# Nanobody substitutions against PqqD

The target is coenzyme PQQ synthesis protein D (PqqD).

Target sequence: MENMSKSSRVVVAEDVVSCDLAGEAAILDLKEGIYYGLNPVGARIWNLLQEPTTVDEILKVLLEEYDVELEECRRDVCDLIKELSDNGLILVS

Starting nanobody, numbered sequentially along the chain: QLQLVESGGGLVQAGGSMRLSCAASRNFPIKYYGWHRQAPGKQRELVAKIRKLIRQYADSVKGRFTISRDNTKNTVYLQMNSLKVEDTAVYYCAAILRDTGKTYWGQGTQVTVSS

All structures and binding effects here are computed rather than measured, so they may be mistaken.

## Design 1

Lys52→Ala/Gln56→Trp ranks far lower than the starting nanobody. In the starting CDR2, Lys52 forms salt bridges with target Glu72 and Asp76, while Gln56 rests against target Ile34 and Tyr36. The variant cannot be placed reliably, so its contacts are unknown. Removing a positive charge from an acidic patch is a plausible cost, though the bulky tryptophan could also contribute.

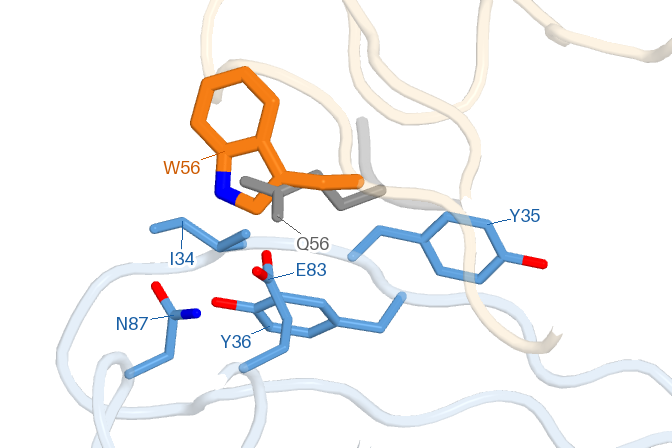
Gln56→Trp is shown near target Ile34, Tyr35 and Tyr36, with the old side chain gray, the new one orange and target residues blue. Only one of the repeated predictions is pictured each time, with dashes for its possible hydrogen bonds; a bond that most other predictions lack is treated as absent in the text.

## Design 2

Lys31→Leu/Gln56→Ser/Asp99→Glu comes out ahead of the start in the prediction and becomes the current lead. In CDR1, Lys31 has no lasting contact, whereas Leu31 grazes target Asp79. Ser56 keeps the contact with target Tyr36 but lets go of Ile34, and CDR3 position 99 has no steady partner either way. These small shifts do not clearly explain the gain.

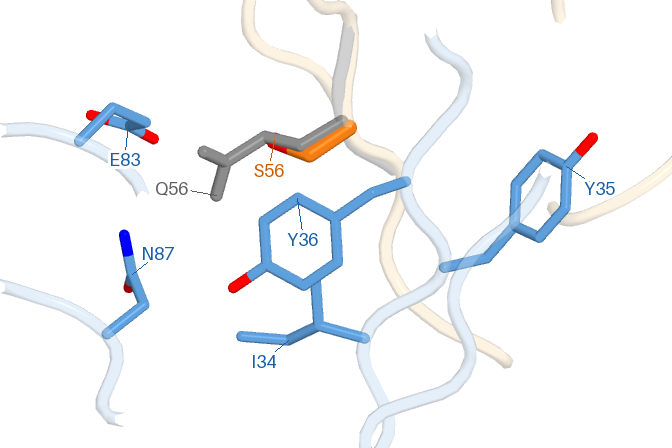
Gln56→Ser is shown beside target Ile34, Tyr35 and Tyr36.

## Design 3

With Phe28→Val/Arg51→Ser/Ser56→Gln/Thr103→Glu, the nanobody ranks higher, and all four substitutions carry forward. Ser51 hydrogen-bonds to target Glu83 in place of arginine's salt bridge. The restored Gln56 again reaches both Ile34 and Tyr36 on the target, and binder Leu31 settles against target Asp79. Binder positions 28 and 103 make no stable contact before or after. A compact residue at 51 may let its neighbors fit more closely, but its effect is not isolated.

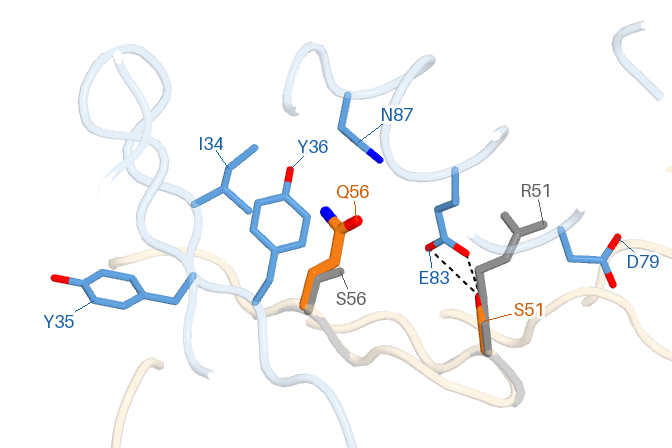
Ser56→Gln and Arg51→Ser appear with target Ile34, Tyr36, Asp79 and Glu83.

## Design 4

Ile54→Leu/Arg55→Ile/Arg98→Lys falls far behind the current lead in the prediction. Ile54 lies against target Tyr36, Leu38, Leu80 and Glu83, and leucine trades the Leu80 contact for Leu84. Position 55 keeps its backbone hydrogen bond to target Gly37. In CDR3, Lys98 retains the salt bridge to target Asp79 and stays near the like-charged Arg75, but no longer rests against it. Binder Lys49 also loses its salt bridge to target Glu83. Several modest losses may be adding up.

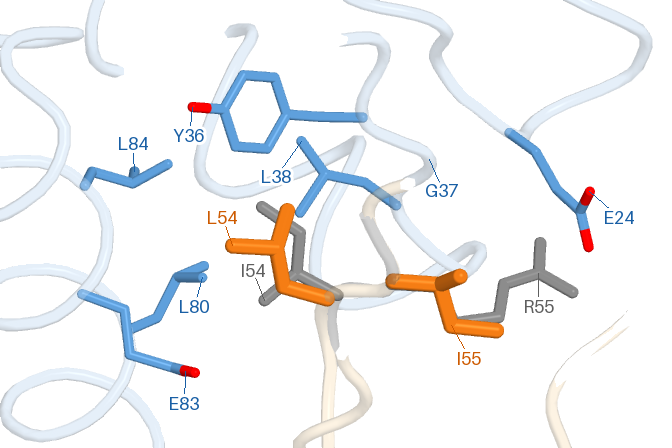
Ile54→Leu and Arg55→Ile are drawn with target Tyr36, Gly37, Leu38, Leu80 and Leu84.

## Design 5

Lys49→Phe/Lys52→Phe/Leu53→Trp/Arg55→Phe ranks far lower than the current lead, and no dependable binding geometry emerges. The two lysines it removes supply salt bridges to target Glu83, Glu72 and Asp76, which phenylalanine cannot make. Leu53 normally nestles among target Val41, Gly42, Asp76 and Leu80, where tryptophan may be too large.

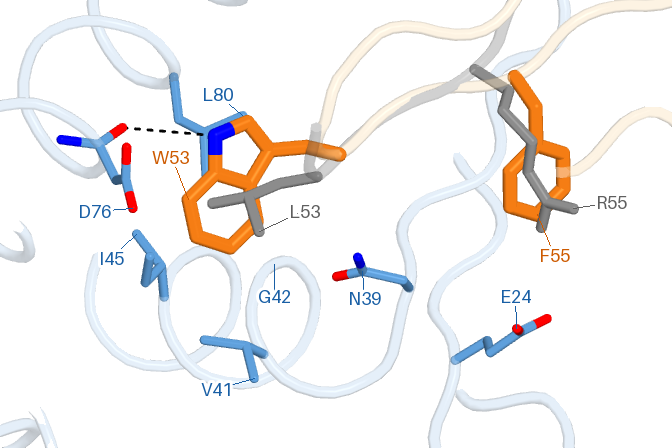
Leu53→Trp and Arg55→Phe are shown with target Asn39, Val41, Gly42 and Leu80.

## Design 6

The prediction puts Leu31→His/Leu53→Arg/Arg55→His/Arg98→Leu far behind. The complex is too uncertain to read new contacts from. Judging by the current lead, Arg53 would bring a charge into the largely nonpolar pocket by target Val41 and Leu80, and Leu98 could not keep the salt bridge to target Asp79.

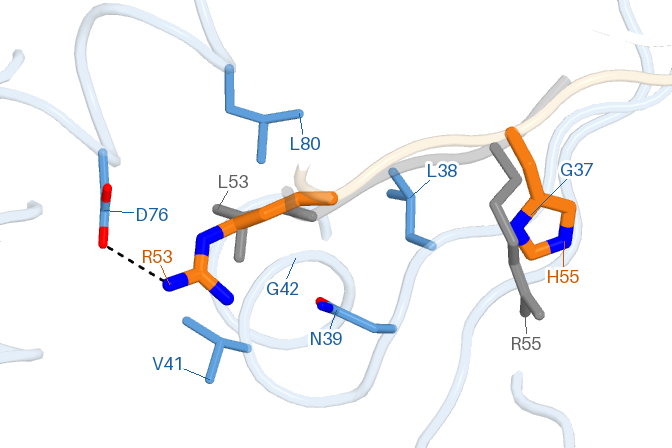
Leu53→Arg and Arg55→His appear alongside target Gly37, Val41, Asp76 and Leu80.

## Design 7

Leu53→Ala/Arg55→Thr ranks far lower. Both positions keep their backbone hydrogen bonds, to target Asn39 and Gly37 respectively. Alanine, however, reaches only Leu80 on the target, giving up Val41, Gly42 and Asp76. Although binder Ile54 picks up target Leu84, the binder loses Lys49's salt bridge and Tyr57's backbone bond to target Tyr35. An underfilled pocket is a likely cause, with Thr55 possibly adding to it.

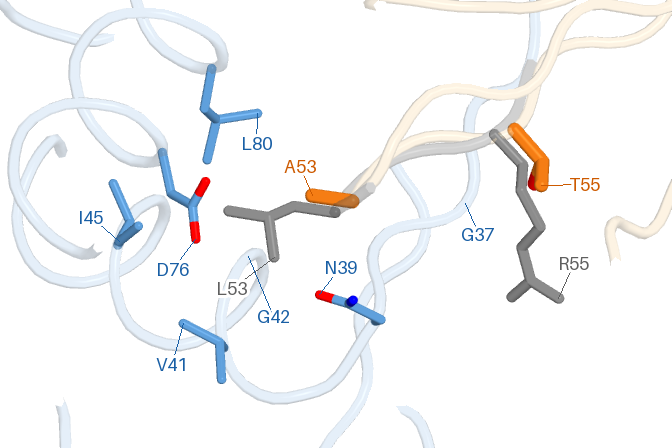
Leu53→Ala and Arg55→Thr are pictured with target Gly37, Asn39, Val41 and Leu80.

## Design 8

Leu31→Ile/Leu53→Val/Ile54→Leu/Arg98→Trp comes out far behind in the prediction, without a trustworthy placement on the target. The aliphatic swaps look mild, but each moves a branch point, which may spoil the fit of binder positions 53 and 54 around target Leu80. Trp98 also removes the charge that pairs with target Asp79.

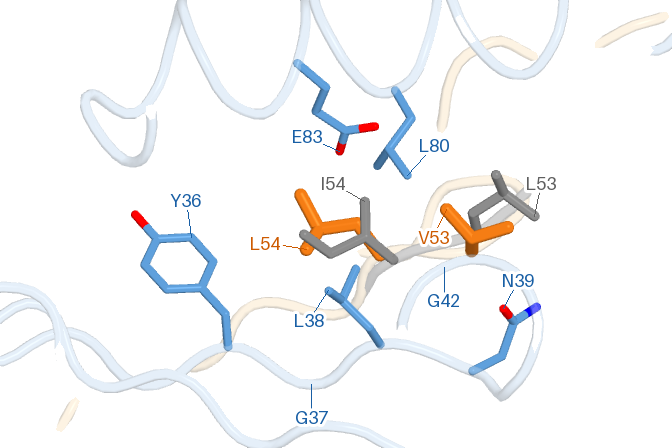
Leu53→Val and Ile54→Leu are shown among target Tyr36, Leu38, Gly42 and Leu80.

## Design 9

Making Leu31→Tyr/Ser51→Arg/Leu53→Phe gives a design that ranks far lower. Phe53 keeps leucine's contacts and adds target Ile45. Arg51 forms a salt bridge with target Glu83 and a hydrogen bond to the Asp79 backbone, while binder Tyr31 only skims Asp79. The mostly richer contacts do not explain the drop, although the larger side chains may fit with some strain.

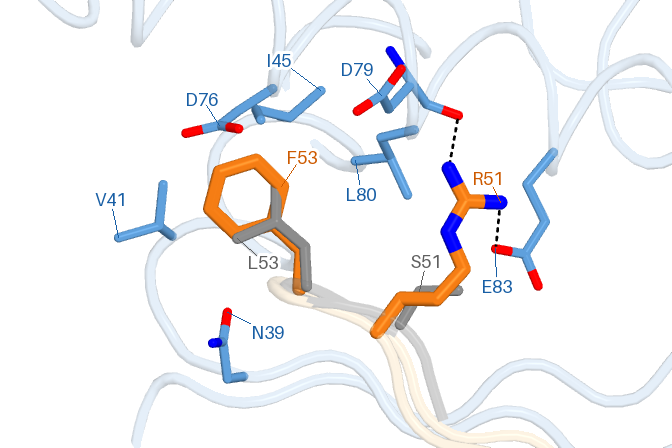
Leu53→Phe and Ser51→Arg are drawn with target Ile45, Asp79, Leu80 and Glu83.

## Design 10

Val28→Tyr/Leu31→Lys/Ser51→Arg/Gln56→Glu lands far behind the current lead in the prediction. Glu56 still lies against target Ile34 and Tyr36, but it puts a negative charge near target Glu83, which probably repels it. Arg51 regains its salt bridge to Glu83, while binder Ile54 loses contact with that residue. Lys31 gives up leucine's contact with target Asp79, and position 28 remains unengaged.

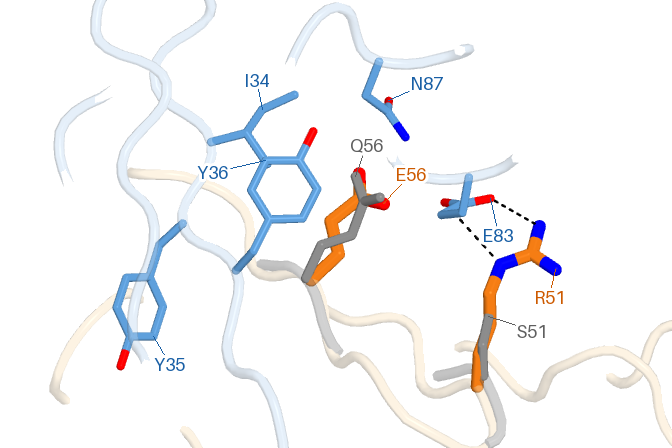
Gln56→Glu and Ser51→Arg appear with target Ile34, Tyr36 and Glu83.

## Design 11

The combination Ser51→Arg/Leu53→Ala/Arg55→Thr ranks far lower. The backbone bonds to target Asn39 and Gly37 survive, but Ala53 makes none of leucine's side-chain contacts. This is design 7 with Arg51 added, and the resulting salt bridge to target Glu83 does not rescue it.

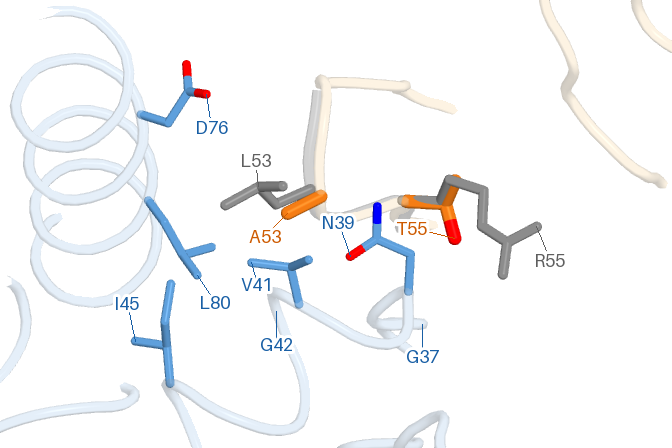
Leu53→Ala and Arg55→Thr are shown near target Gly37, Asn39, Gly42 and Leu80.

## Design 12

Tyr32→Ser/Ile54→Met comes out ahead in the prediction and takes over as the current lead. Met54 keeps isoleucine's contacts with target Tyr36, Leu38, Leu80 and Glu83 and extends to Leu84. Its flexible, unbranched chain may be what lets it reach Leu80 and Leu84 together, as Leu54 in design 4 does not. Ser32 brushes target Glu83, where tyrosine has no steady contact, so it may share the credit.

Nearby, binder Leu53 shifts from target Asp76 toward Asn39. The gain comes even though Lys49 loses its salt bridge and Gln56 leaves target Ile34, suggesting that neither contact is essential.

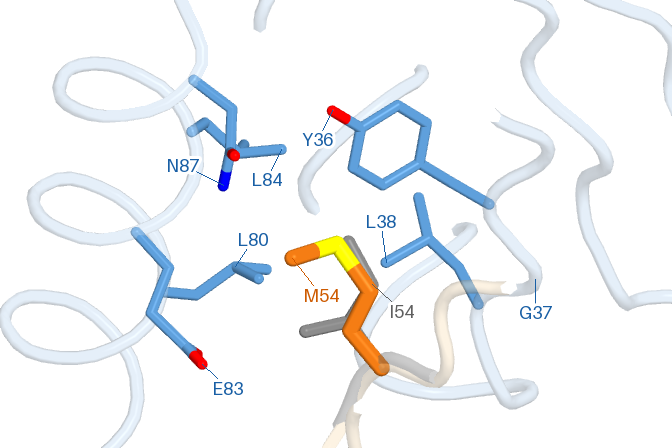
Ile54→Met is pictured among target Tyr36, Leu38, Leu80, Glu83 and Leu84.

## Design 13

Leu31→Lys/Arg55→Thr ranks lower than the new lead. Leucine's contact with target Asp79 gives way to lysine's glancing contacts with Asp79 and Lys82, and binder Met54 slips off target Leu84. Thr55 preserves the backbone bond to target Gly37. Looser packing may explain the decline, though either substitution could be responsible.

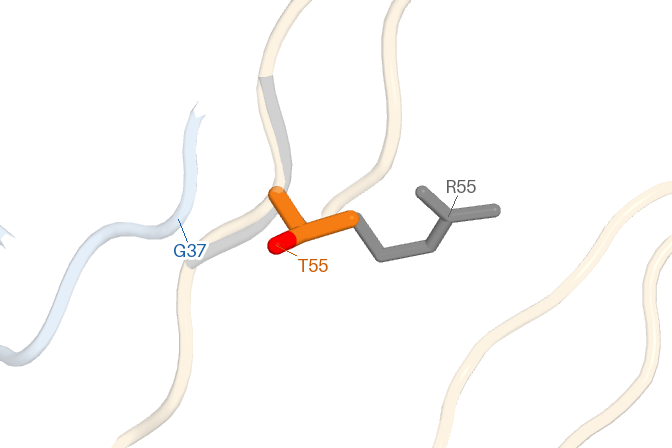
Arg55→Thr is shown with target Gly37.

## Design 14

In the prediction, Leu31→His/Leu53→Tyr/Gln56→Asn comes out far behind. Tyr53 keeps leucine's contacts and adds a hydrogen bond to target Asp76, His31 meets target Asp79 and Glu83, and Asn56 stays on target Tyr36. Binder Arg98 even gains a salt bridge to Asp76. However, binder Tyr57 and Asp59 lose their backbone bonds to target Tyr35 and Gly33. The local gains may come at the price of lifting the far end of the paired strand.

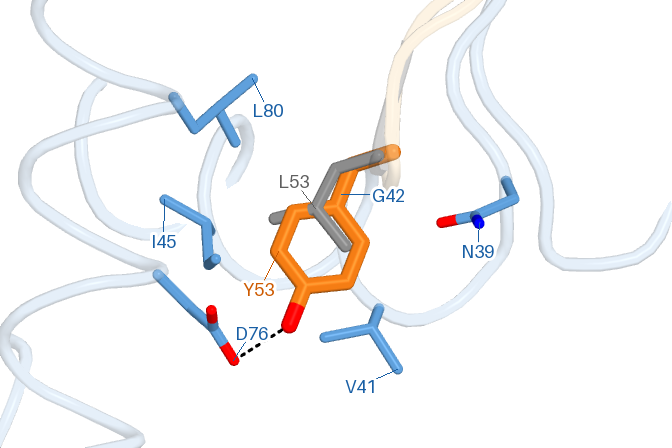
Leu53→Tyr is drawn with target Asn39, Val41, Gly42, Asp76 and Leu80.

## Design 15

Leu31→Tyr/Lys52→Arg/Gln56→Phe ranks far lower. Arg52 reproduces lysine's salt bridges, and Phe56 adds target Ile34 to the Tyr36 contact. Tyr31 leaves target Asp79 and only brushes Glu83. Elsewhere, binder Leu53 shifts back toward target Asp76 and binder Tyr57 leans onto target Tyr35, but framework Asp59 detaches from target Gly33. The losses at 31 and 59 may outweigh the added contacts.

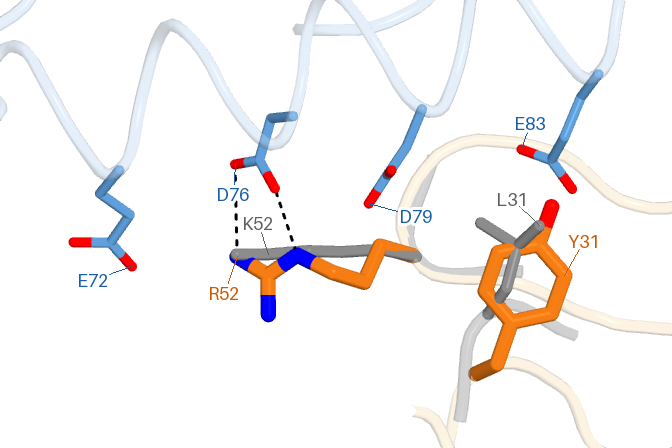
Lys52→Arg and Leu31→Tyr appear with target Glu72, Asp76, Asp79 and Glu83.

## Design 16

With Leu31→Asn/Leu53→Glu/Arg55→Gln, the design falls far behind in the prediction. Glu53 loses target Val41 and brings a negative charge close to target Asp76, probably a poor match for this pocket. Asn31 has only a faint contact with target Asp79. The backbone bonds at binder positions 53 and 55 hold, but Asp59 again separates from target Gly33.

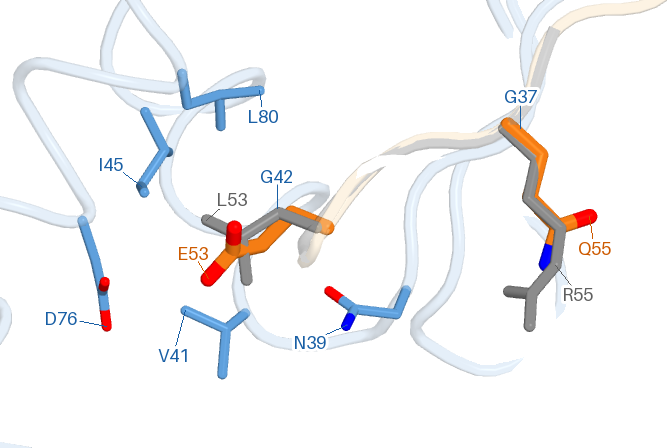
Leu53→Glu and Arg55→Gln are shown with target Gly37, Val41, Asp76 and Leu80.

## What the predictions favor

Design 12 is the best overall and ranks far higher than the start. It carries Phe28→Val/Lys31→Leu/Tyr32→Ser/Arg51→Ser/Ile54→Met/Asp99→Glu/Thr103→Glu, and its interface is modelled with confidence.

Final sequence: QLQLVESGGGLVQAGGSMRLSCAASRNVPILSYGWHRQAPGKQRELVAKISKLMRQYADSVKGRFTISRDNTKNTVYLQMNSLKVEDTAVYYCAAILRETGKEYWGQGTQVTVSS

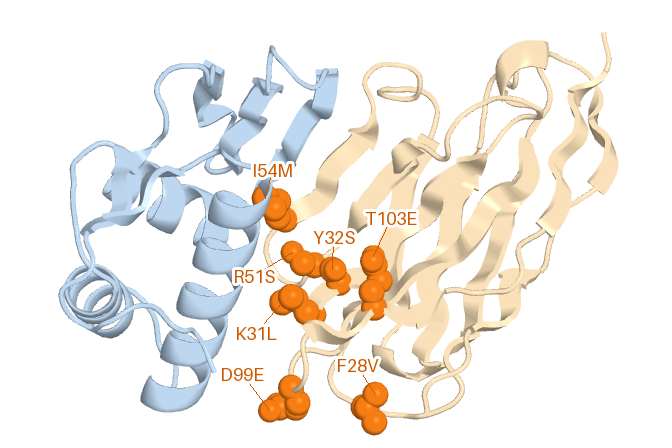
The final complex is shown with the target pale blue, the binder pale orange and side chains that differ from the start as orange spheres.

The predictions favor an interface carried by CDR2 and the adjoining framework. The backbones of binder residues 53, 55, 57 and 59 pair with target Asn39, Gly37, Tyr35 and Gly33. Beside this strand, medium-sized hydrophobic side chains are preferred: Leu53 by target Val41, Gly42 and Leu80, and Met54 across target Tyr36, Leu38, Leu80 and Leu84.

Along the target's acidic helix, the favored binder offers a positive Lys52 to Glu72 and Asp76, a positive Arg98 and a nonpolar Leu31 to Asp79, and a small, polar Ser51 to Glu83. A neutral Gln56 covers target Tyr36. Arg55 is also worth keeping, since every design replacing it ranks lower, although its backbone contact does not explain why.

The predictions argue against shrinking, enlarging or charging Leu53, placing acidic residues at 53 or 56, stripping the positive charge from 52 or 98, and gaining side-chain contacts at the expense of backbone pairing. Because every design combines substitutions, these preferences are inferences from recurring patterns.